User: The target is a peptidase C1A papain C-terminal domain-containing protein from Chelicerata.

Target sequence: MWRGRVPANEDDIIQEIYANGPVQALILVKEDFFLYRSGVYKIMRISETLPSEFRRSGWHSVSILGWGVDRSQYRPIKNWLCANSWGHGWGENGYFRIVRGEDESQIESFVLAVWG

Starting nanobody, numbered sequentially: DVQLQESGGGLVQAGGSLRLSCAASGSTSKLIERGWWRQAPGKEREFVARILAGVLIELADSVKGRFTISIDSAENTLALQMNRLKPEDTAVYYCFAESLGEYWGQGTQVTVSS

The predicted pose of the binder on its target:
């Protein structure tokens, strides 16, 4: 299986998925991600008065399956559609959507193409 | 490069059912979204249902519990099963698909009489 790093930008990731299918991404997961249920995830900013040692994080591998737009009443939200590995009871039937174009949770920084 | 053709529209009494089909041809393996939108007279086109990346189904709140969306991958056909139809469901229904660009069918009329 050949693996190559996709350039860390939205458009190159889209082109890779379009041409060759899903990619793997390493994301920096914070504690609020475990509570994700639905919609387009973006990390909740914790008050600057909280010490950083109370905000745990870790690297986690996910698949980016595609991209889309979640259309709200006045503010459409660009997103990635991703597969997680925490079972069908987590998130949207085991999937999640996350903000696209802002390097949210570093999802656009460490992307690997995987070919069969 | 993708062509979409709807079928199955028509006139039905309130409470009845219709099944819409959308045949797709062309470069369909690259689609990231397939779905249905509708437009009632004098209103903007509105979302009805979609399948994202072949795995995640999303339905508009107004049709949850009444409509079901599916894909027959062997025949490359997107279906919308519409049950317990209401006069408010009267609209032109458009098949939709997306990859790098958007693709739309020509629409099929659904009319629900009271």
């Amino acid at each position: 299986m050949w693996r190559g790093r996709v350039p860390a930008n939205e458009d190159d990731i889209i082109q890779e998925i379009y041409a060759n299918g899903p990619v793997q991404a390493l994301i920096l997961v914070k504690e609020d991600f475990f509570l994700y249920r639905s919609g387009v995830y973006k990390i909740m900013r914790i008050s600057e008065t909280l010490p950083s040692e109370f905000r745990r994080s870790g690297w986690h591998s996910v698949s980016i399956l595609g991209w889309g737009v979640d259309r709200s009443q006045y503010r459409p939200i660009k997103n990635w559609l991703c597969a997680n590995s925490w079972g069908h009871g987590w998130g949207e039937n085991g999937y999640f959507r996350i903000v696209r174009g802002e390097d949210e949770s570093q999802i656009e920084s460490f992307v690997l193409a995987v070919w069969g | 490069d993708v062509q979409l053709q709807e079928s199955g529209g028509g006139l039905v009494q309130a409470g009845g059912s219709l099944r819409l089909s959308c045949a797709a041809s062309g470069s369909t393996s690259k689609l990231i979204e397939r779905g249905w939108w509708r437009q009632a007279p004098g209103k903007e086109r509105e979302f009805v249902a979609r399948i994202l990346a072949g795995v995640l189904i999303e339905l508009a709140d107004s049709v949850k519990g009444r409509f079901t969306i599916s894909i027959d991958s062997a025949e490359n056909t997107l279906a919308l099963q519409m049950n317990r139809l209401k006069p408010e469901d009267t609209a032109v229904y458009y098949c939709f698909a997306e990859s790098l660009g958007e693709y739309w069918g020509q629409g099929t009329q659904v009319t629900v009489s009271s």

Expert: All structures and binding effects here are computed estimates, untested by experiment.

User: Relative to the starting design, is the E58→D mutant a tighter or a looser binder?

Expert: Looser, by prediction. The binder's E58, in CDR2, forms a salt bridge with the target's R97. Aspartate keeps the charge but is one carbon shorter and only grazes R97, so reach appears to matter in this setting. The starting design remains the incumbent.

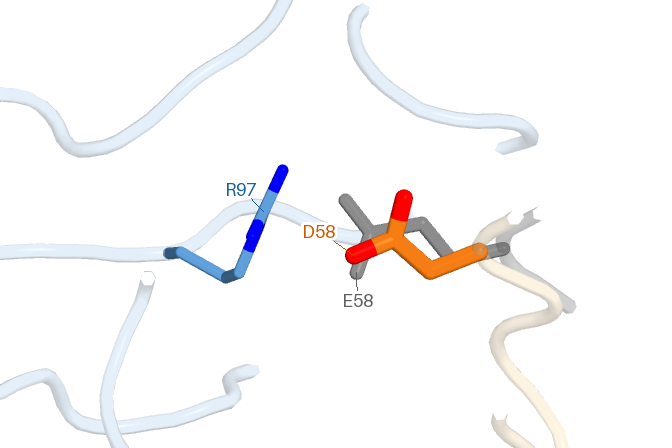
E58→D beside the target's R97, with the old side chain in gray, the new one in orange and target residues in blue. Only one of the repeated predictions is pictured each time, with dashes for its possible hydrogen bonds; the description keeps to bonds found in a majority of the models.

User: In which direction does L100→I shift affinity?

Expert: Downward; predicted affinity drops, and the edit is discarded. L100, in CDR3, rests against Q15 and Y18 on a target helix. Isoleucine keeps only Y18, perhaps because branching nearer the backbone suits this surface less well.

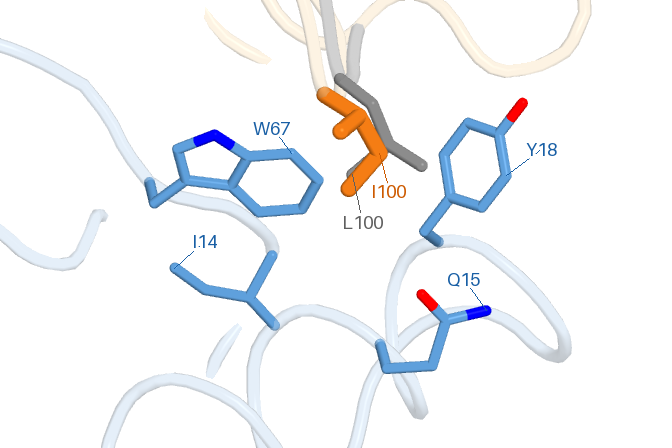
L100→I with the target's Q15, Y18 and W67.

User: What would you anticipate from L100→G?

Expert: A large predicted decline, so leucine stays. Glycine leaves no side chain to cover the target's Q15 and Y18, and no reliable binding arrangement emerges. Lost packing and a floppier loop could both contribute.

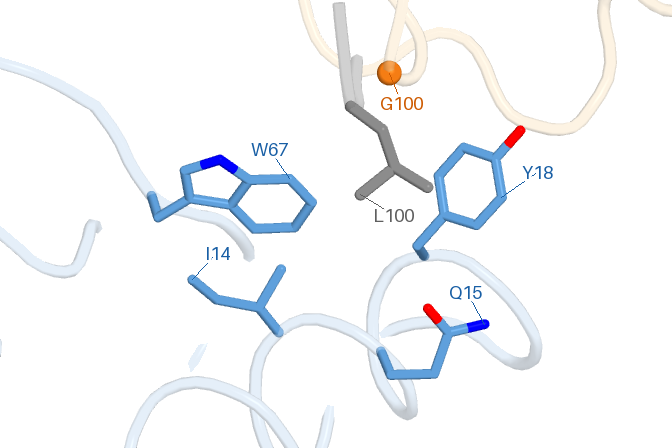
L100→G with the target's Q15, Y18 and W67.

User: Does K30→R + E58→D bind more tightly or more loosely than the incumbent?

Expert: Much more loosely in the predictions, and neither edit is kept. K30, in CDR1, lies against the target's Y18 and hydrogen bonds to the backbone of Y18 and A19, while E58 pairs with the target's R97. The mutant cannot be placed with confidence. E58→D alone costs less, suggesting that arginine's broader tip adds to the damage.

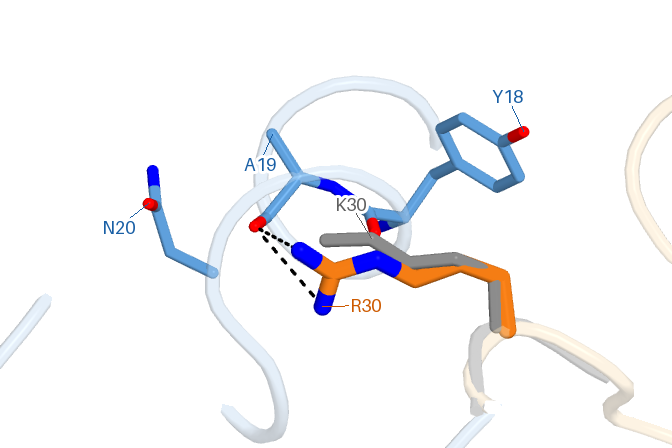
K30→R with the target's Y18, A19 and N20.

User: Which way does L56→F + E98→R move affinity?

Expert: Upward; affinity likely rises, making this the incumbent. In CDR2, L56 contacts the target's L81 and E92, and the larger phenylalanine adds Y95 and R97. In CDR3, E98 has no consistent partner, whereas arginine lies against the target's W67 and hydrogen bonds to its backbone. The binder's L52 also picks up L81, though its R50 loses a hydrogen bond to the target's V69 backbone. Either edit could account for the gain.

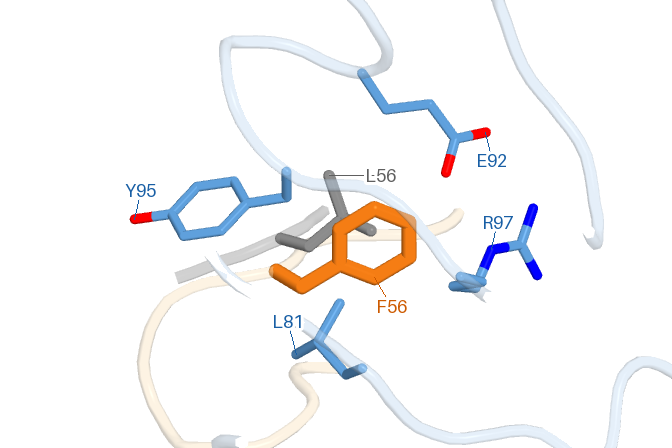
L56→F with the target's L81, E92, Y95 and R97.

User: What outcome would you expect from I32→Q?

Expert: A predicted improvement, and it carries forward. I32, in CDR1, packs against the target's G66 and W67, while glutamine retains only W67. The binder's R50 recovers its bond to V69, and L52 loses L81. A polar side chain may suit a spot near the target's backbone, but these contacts do not clearly explain the gain.

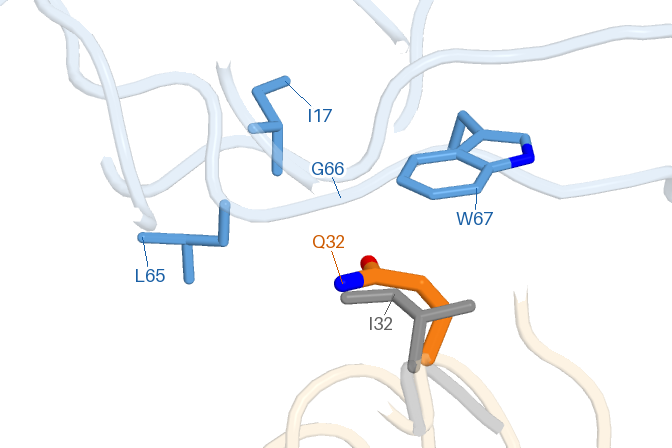
I32→Q with the target's L65, G66 and W67.

User: Is V55→G + F56→L + E58→D tighter or looser?

Expert: Far looser, as modeled, so the incumbent stands. Glycine gives up valine's packing on the target's Y95, L56 keeps only E92 of phenylalanine's four partners, and D58 hardly reaches R97. The binder's G54 gains a backbone hydrogen bond to Y95, but A53, R98 and S99 all lose packing. Weakening three nearby CDR2 contacts at once probably loosens the wider interface.

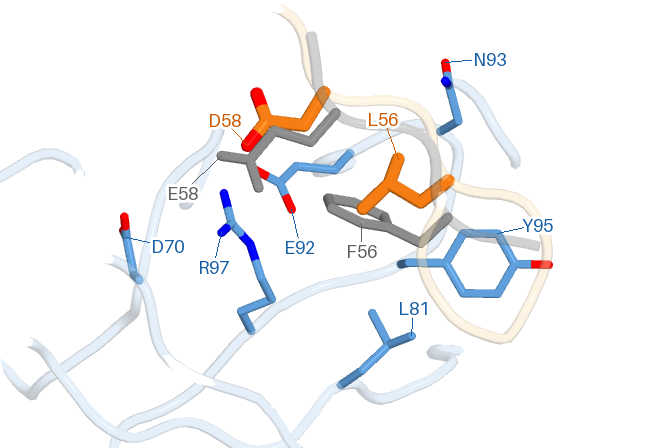
F56→L and E58→D with the target's L81, E92, Y95 and R97.

User: Predict the direction for Q32→T + L52→N + L100→P.

Expert: Steeply downward; affinity likely falls and all three are dropped. In the incumbent, Q32 contacts the target's W67, L52 brushes L81, and L100 covers Y18 and W67. The mutant yields no dependable complex. Proline is a suspect, given the earlier losses at position 100, but the edits cannot be separated.

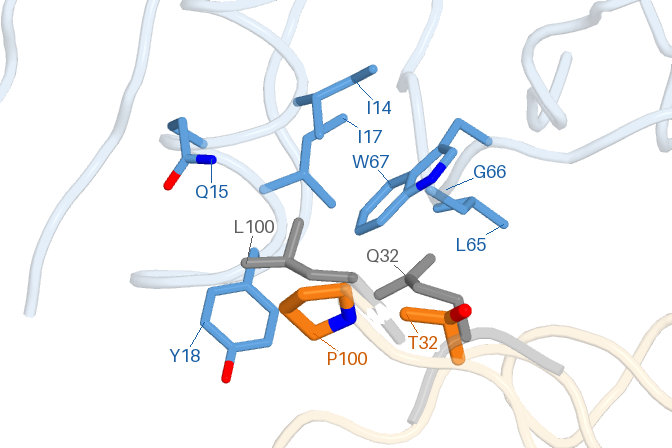
L100→P and Q32→T, overlaid on the incumbent's pose, with the target's Y18, G66 and W67.

User: What would you anticipate from A53→V + F56→L + E58→D?

Expert: An improvement in predicted binding, giving a new incumbent. A53, in CDR2, touches the target's L65, and valine spans both L65 and L81. Here L56 keeps all four of phenylalanine's partners. D58 holds the R97 salt bridge, with the target's E92 replacing D70 as a nearby like charge. The binder's Q32 gains a hydrogen bond to the W67 backbone and L52 packs on L81, though R98 loses its W67 packing.

F56→L and E58→D also appear in the poorly ranked V55→G mutant. The contrast suggests that they depend on hydrophobic support from the binder's positions 53 and 55.

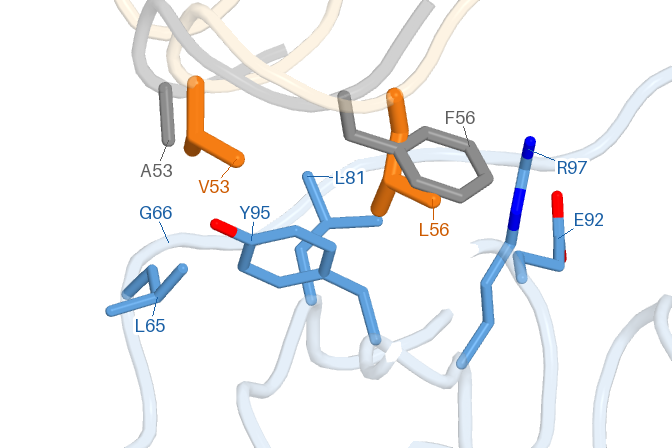
F56→L and A53→V with the target's L65, L81, Y95 and R97.

User: Against the incumbent, is R98→Y + S99→R tighter or looser?

Expert: Looser, by prediction, and it is set aside. Tyrosine trades R98's hydrogen bond to the target's W67 for packing on G68 and V69. R99 keeps serine's contact with Y18 and adds a backbone hydrogen bond to W67. The binder's R50 gains a salt bridge with the target's D70, and L52 and V53 add packing, but the K30–A19, R50–V69 and L56–Y95 binder–target contacts disappear. The gains apparently fail to offset that rearrangement.

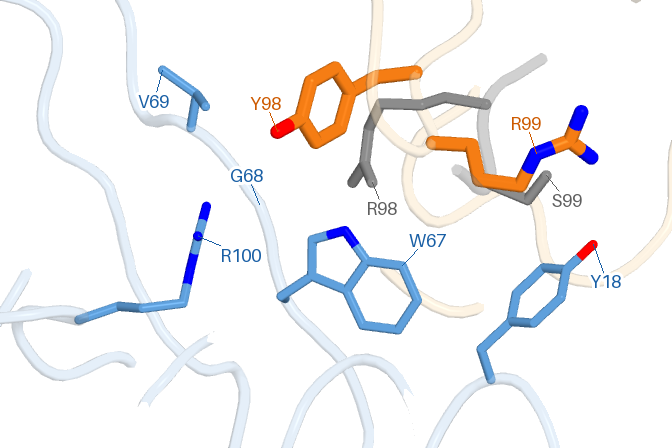
R98→Y and S99→R with the target's Y18, W67, G68 and V69.

User: How does R50→W + D58→E shift affinity?

Expert: Sharply downward in the predictions, so neither is adopted. The bonds from R50, in CDR2, to the target's V69 and from D58 to R97 give way to an uncertain pose. Glutamate at 58 works in earlier designs, so the bulky tryptophan seems the likelier cause.

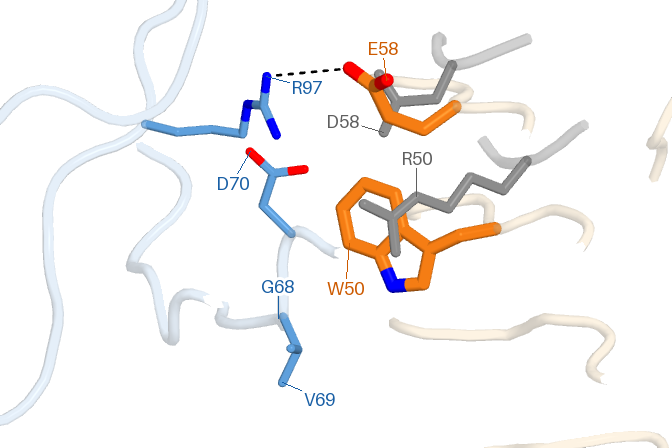
R50→W and D58→E with the target's V69, D70 and R97.

User: What would you expect from V53→E + V55→M?

Expert: A large predicted decline, and both valines stay. V53 sits on the target's L65 and L81, and V55 on Y95. With no trustworthy placement for the mutant, the cause is uncertain, but a charge against two leucines is plausibly costly, and methionine may be too long.

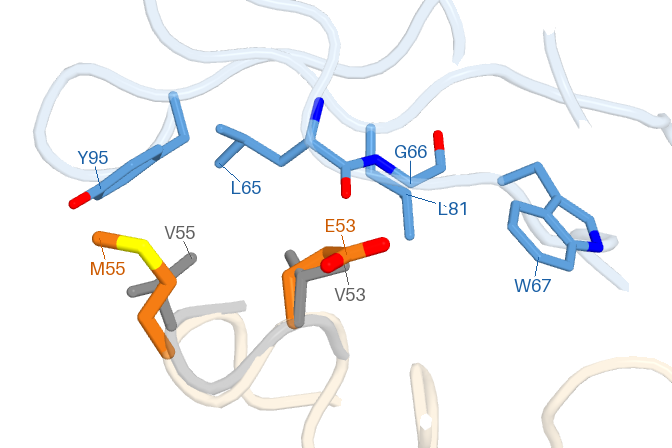
V53→E and V55→M, overlaid on the incumbent's pose, with the target's L65, L81 and Y95.

User: Is R98→Y + S99→A a tighter or a looser binder?

Expert: Much looser, as computed, leaving the incumbent in place. Y98 packs along the target's W67, G68 and V69 but lacks arginine's hydrogen bond. A99 exchanges serine's Y18 packing for a backbone bond to W67. The binder's W37 and E102 engage the target's R71, while D58 loses its salt bridge and L100 leaves W67. The new contacts seem to come at the expense of more useful ones.

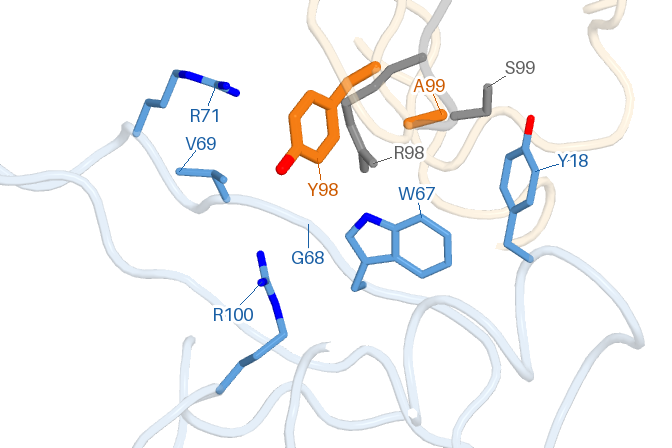
R98→Y and S99→A with the target's Y18, W67, V69 and R71.

User: In which direction does R50→L move affinity?

Expert: Far downward, by prediction, so arginine stays. Leucine removes a positive charge near the target's R97, but its side chain cannot hydrogen bond and scarcely meets V69. The nanobody shifts: its E33 meets the target's G68 and V69 and its W37 meets R71, while L56 loses Y95 and R98 loses its W67 bond. R50 appears to help set the binder's orientation.

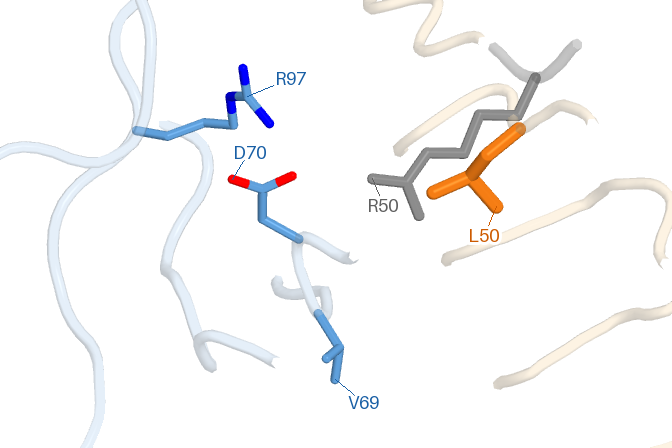
R50→L with the target's V69, D70 and R97.

User: What would you anticipate from R50→Y + V53→I + L56→I?

Expert: A large decline in modeled binding, and none is retained. Y50 preserves the hydrogen bond to the target's V69 and adds packing there, I53 adds G66, and I56 loses Y95. As with R50→L, the binder's E33 and W37 make new contacts while R98 loses its W67 bond. Keeping the V69 bond is apparently not enough, though any of the edits may contribute.

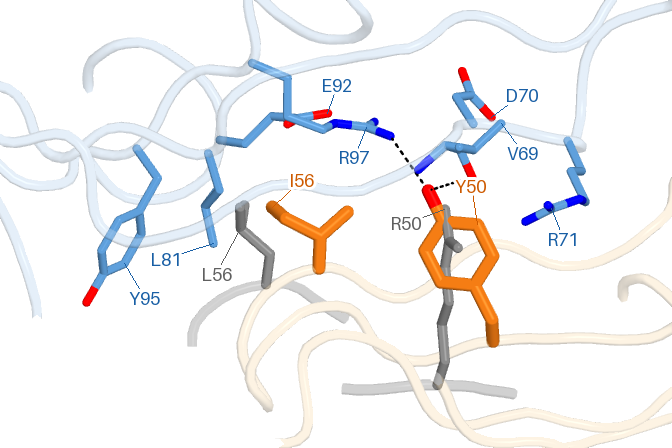
L56→I and R50→Y with the target's V69, L81, Y95 and R97.

User: Is R98→E tighter or looser than the incumbent?

Expert: Far looser, by prediction, and it is rejected. Glutamate loses the hydrogen bond to the target's W67 backbone and only skims R71. The binder's W37 meets R71, L56 loses Y95, and D58 nears the target's negative D70. This lone reversal supports a real role for R98, probably as a long hydrogen bond donor.

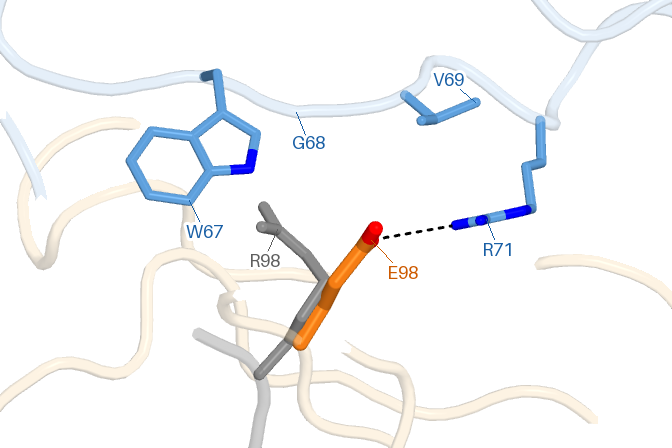
R98→E with the target's W67, G68, V69 and R71.

User: Which design is best overall, and what does this target want from a binder?

Expert: The best carries I32→Q + A53→V + E58→D + E98→R. It has a confidently modeled interface and is predicted to bind far better than the start.

Final sequence: DVQLQESGGGLVQAGGSLRLSCAASGSTSKLQERGWWRQAPGKEREFVARILVGVLIDLADSVKGRFTISIDSAENTLALQMNRLKPEDTAVYYCFARSLGEYWGQGTQVTVSS

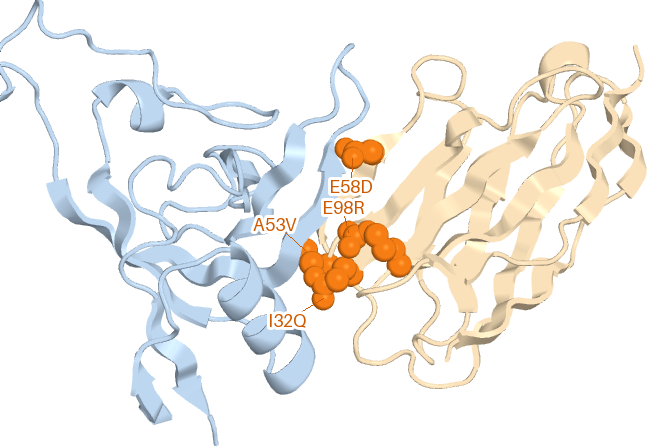
The final complex, with the target in pale blue, the binder in pale orange and side chains that differ from the start as orange spheres.

At the target's helix, the predictions favor the binder's K30, S99 and L100 around Y18, with leucine preferred over isoleucine or glycine at 100. Along the target's W67–V69 strand, they favor long hydrogen bond donors: glutamine at 32 and arginine at 50 and 98. Over the target's L65, L81 and Y95, they favor hydrophobic CDR2 side chains, namely L52, V53, V55 and leucine or phenylalanine at 56. Position 58 calls for an acid that reaches the target's R97, which aspartate manages only in some settings.

The predictions argue against replacing either arginine, even with aromatics that add packing, and against combinations that put a charge at 53, glycine at 55 or proline at 100.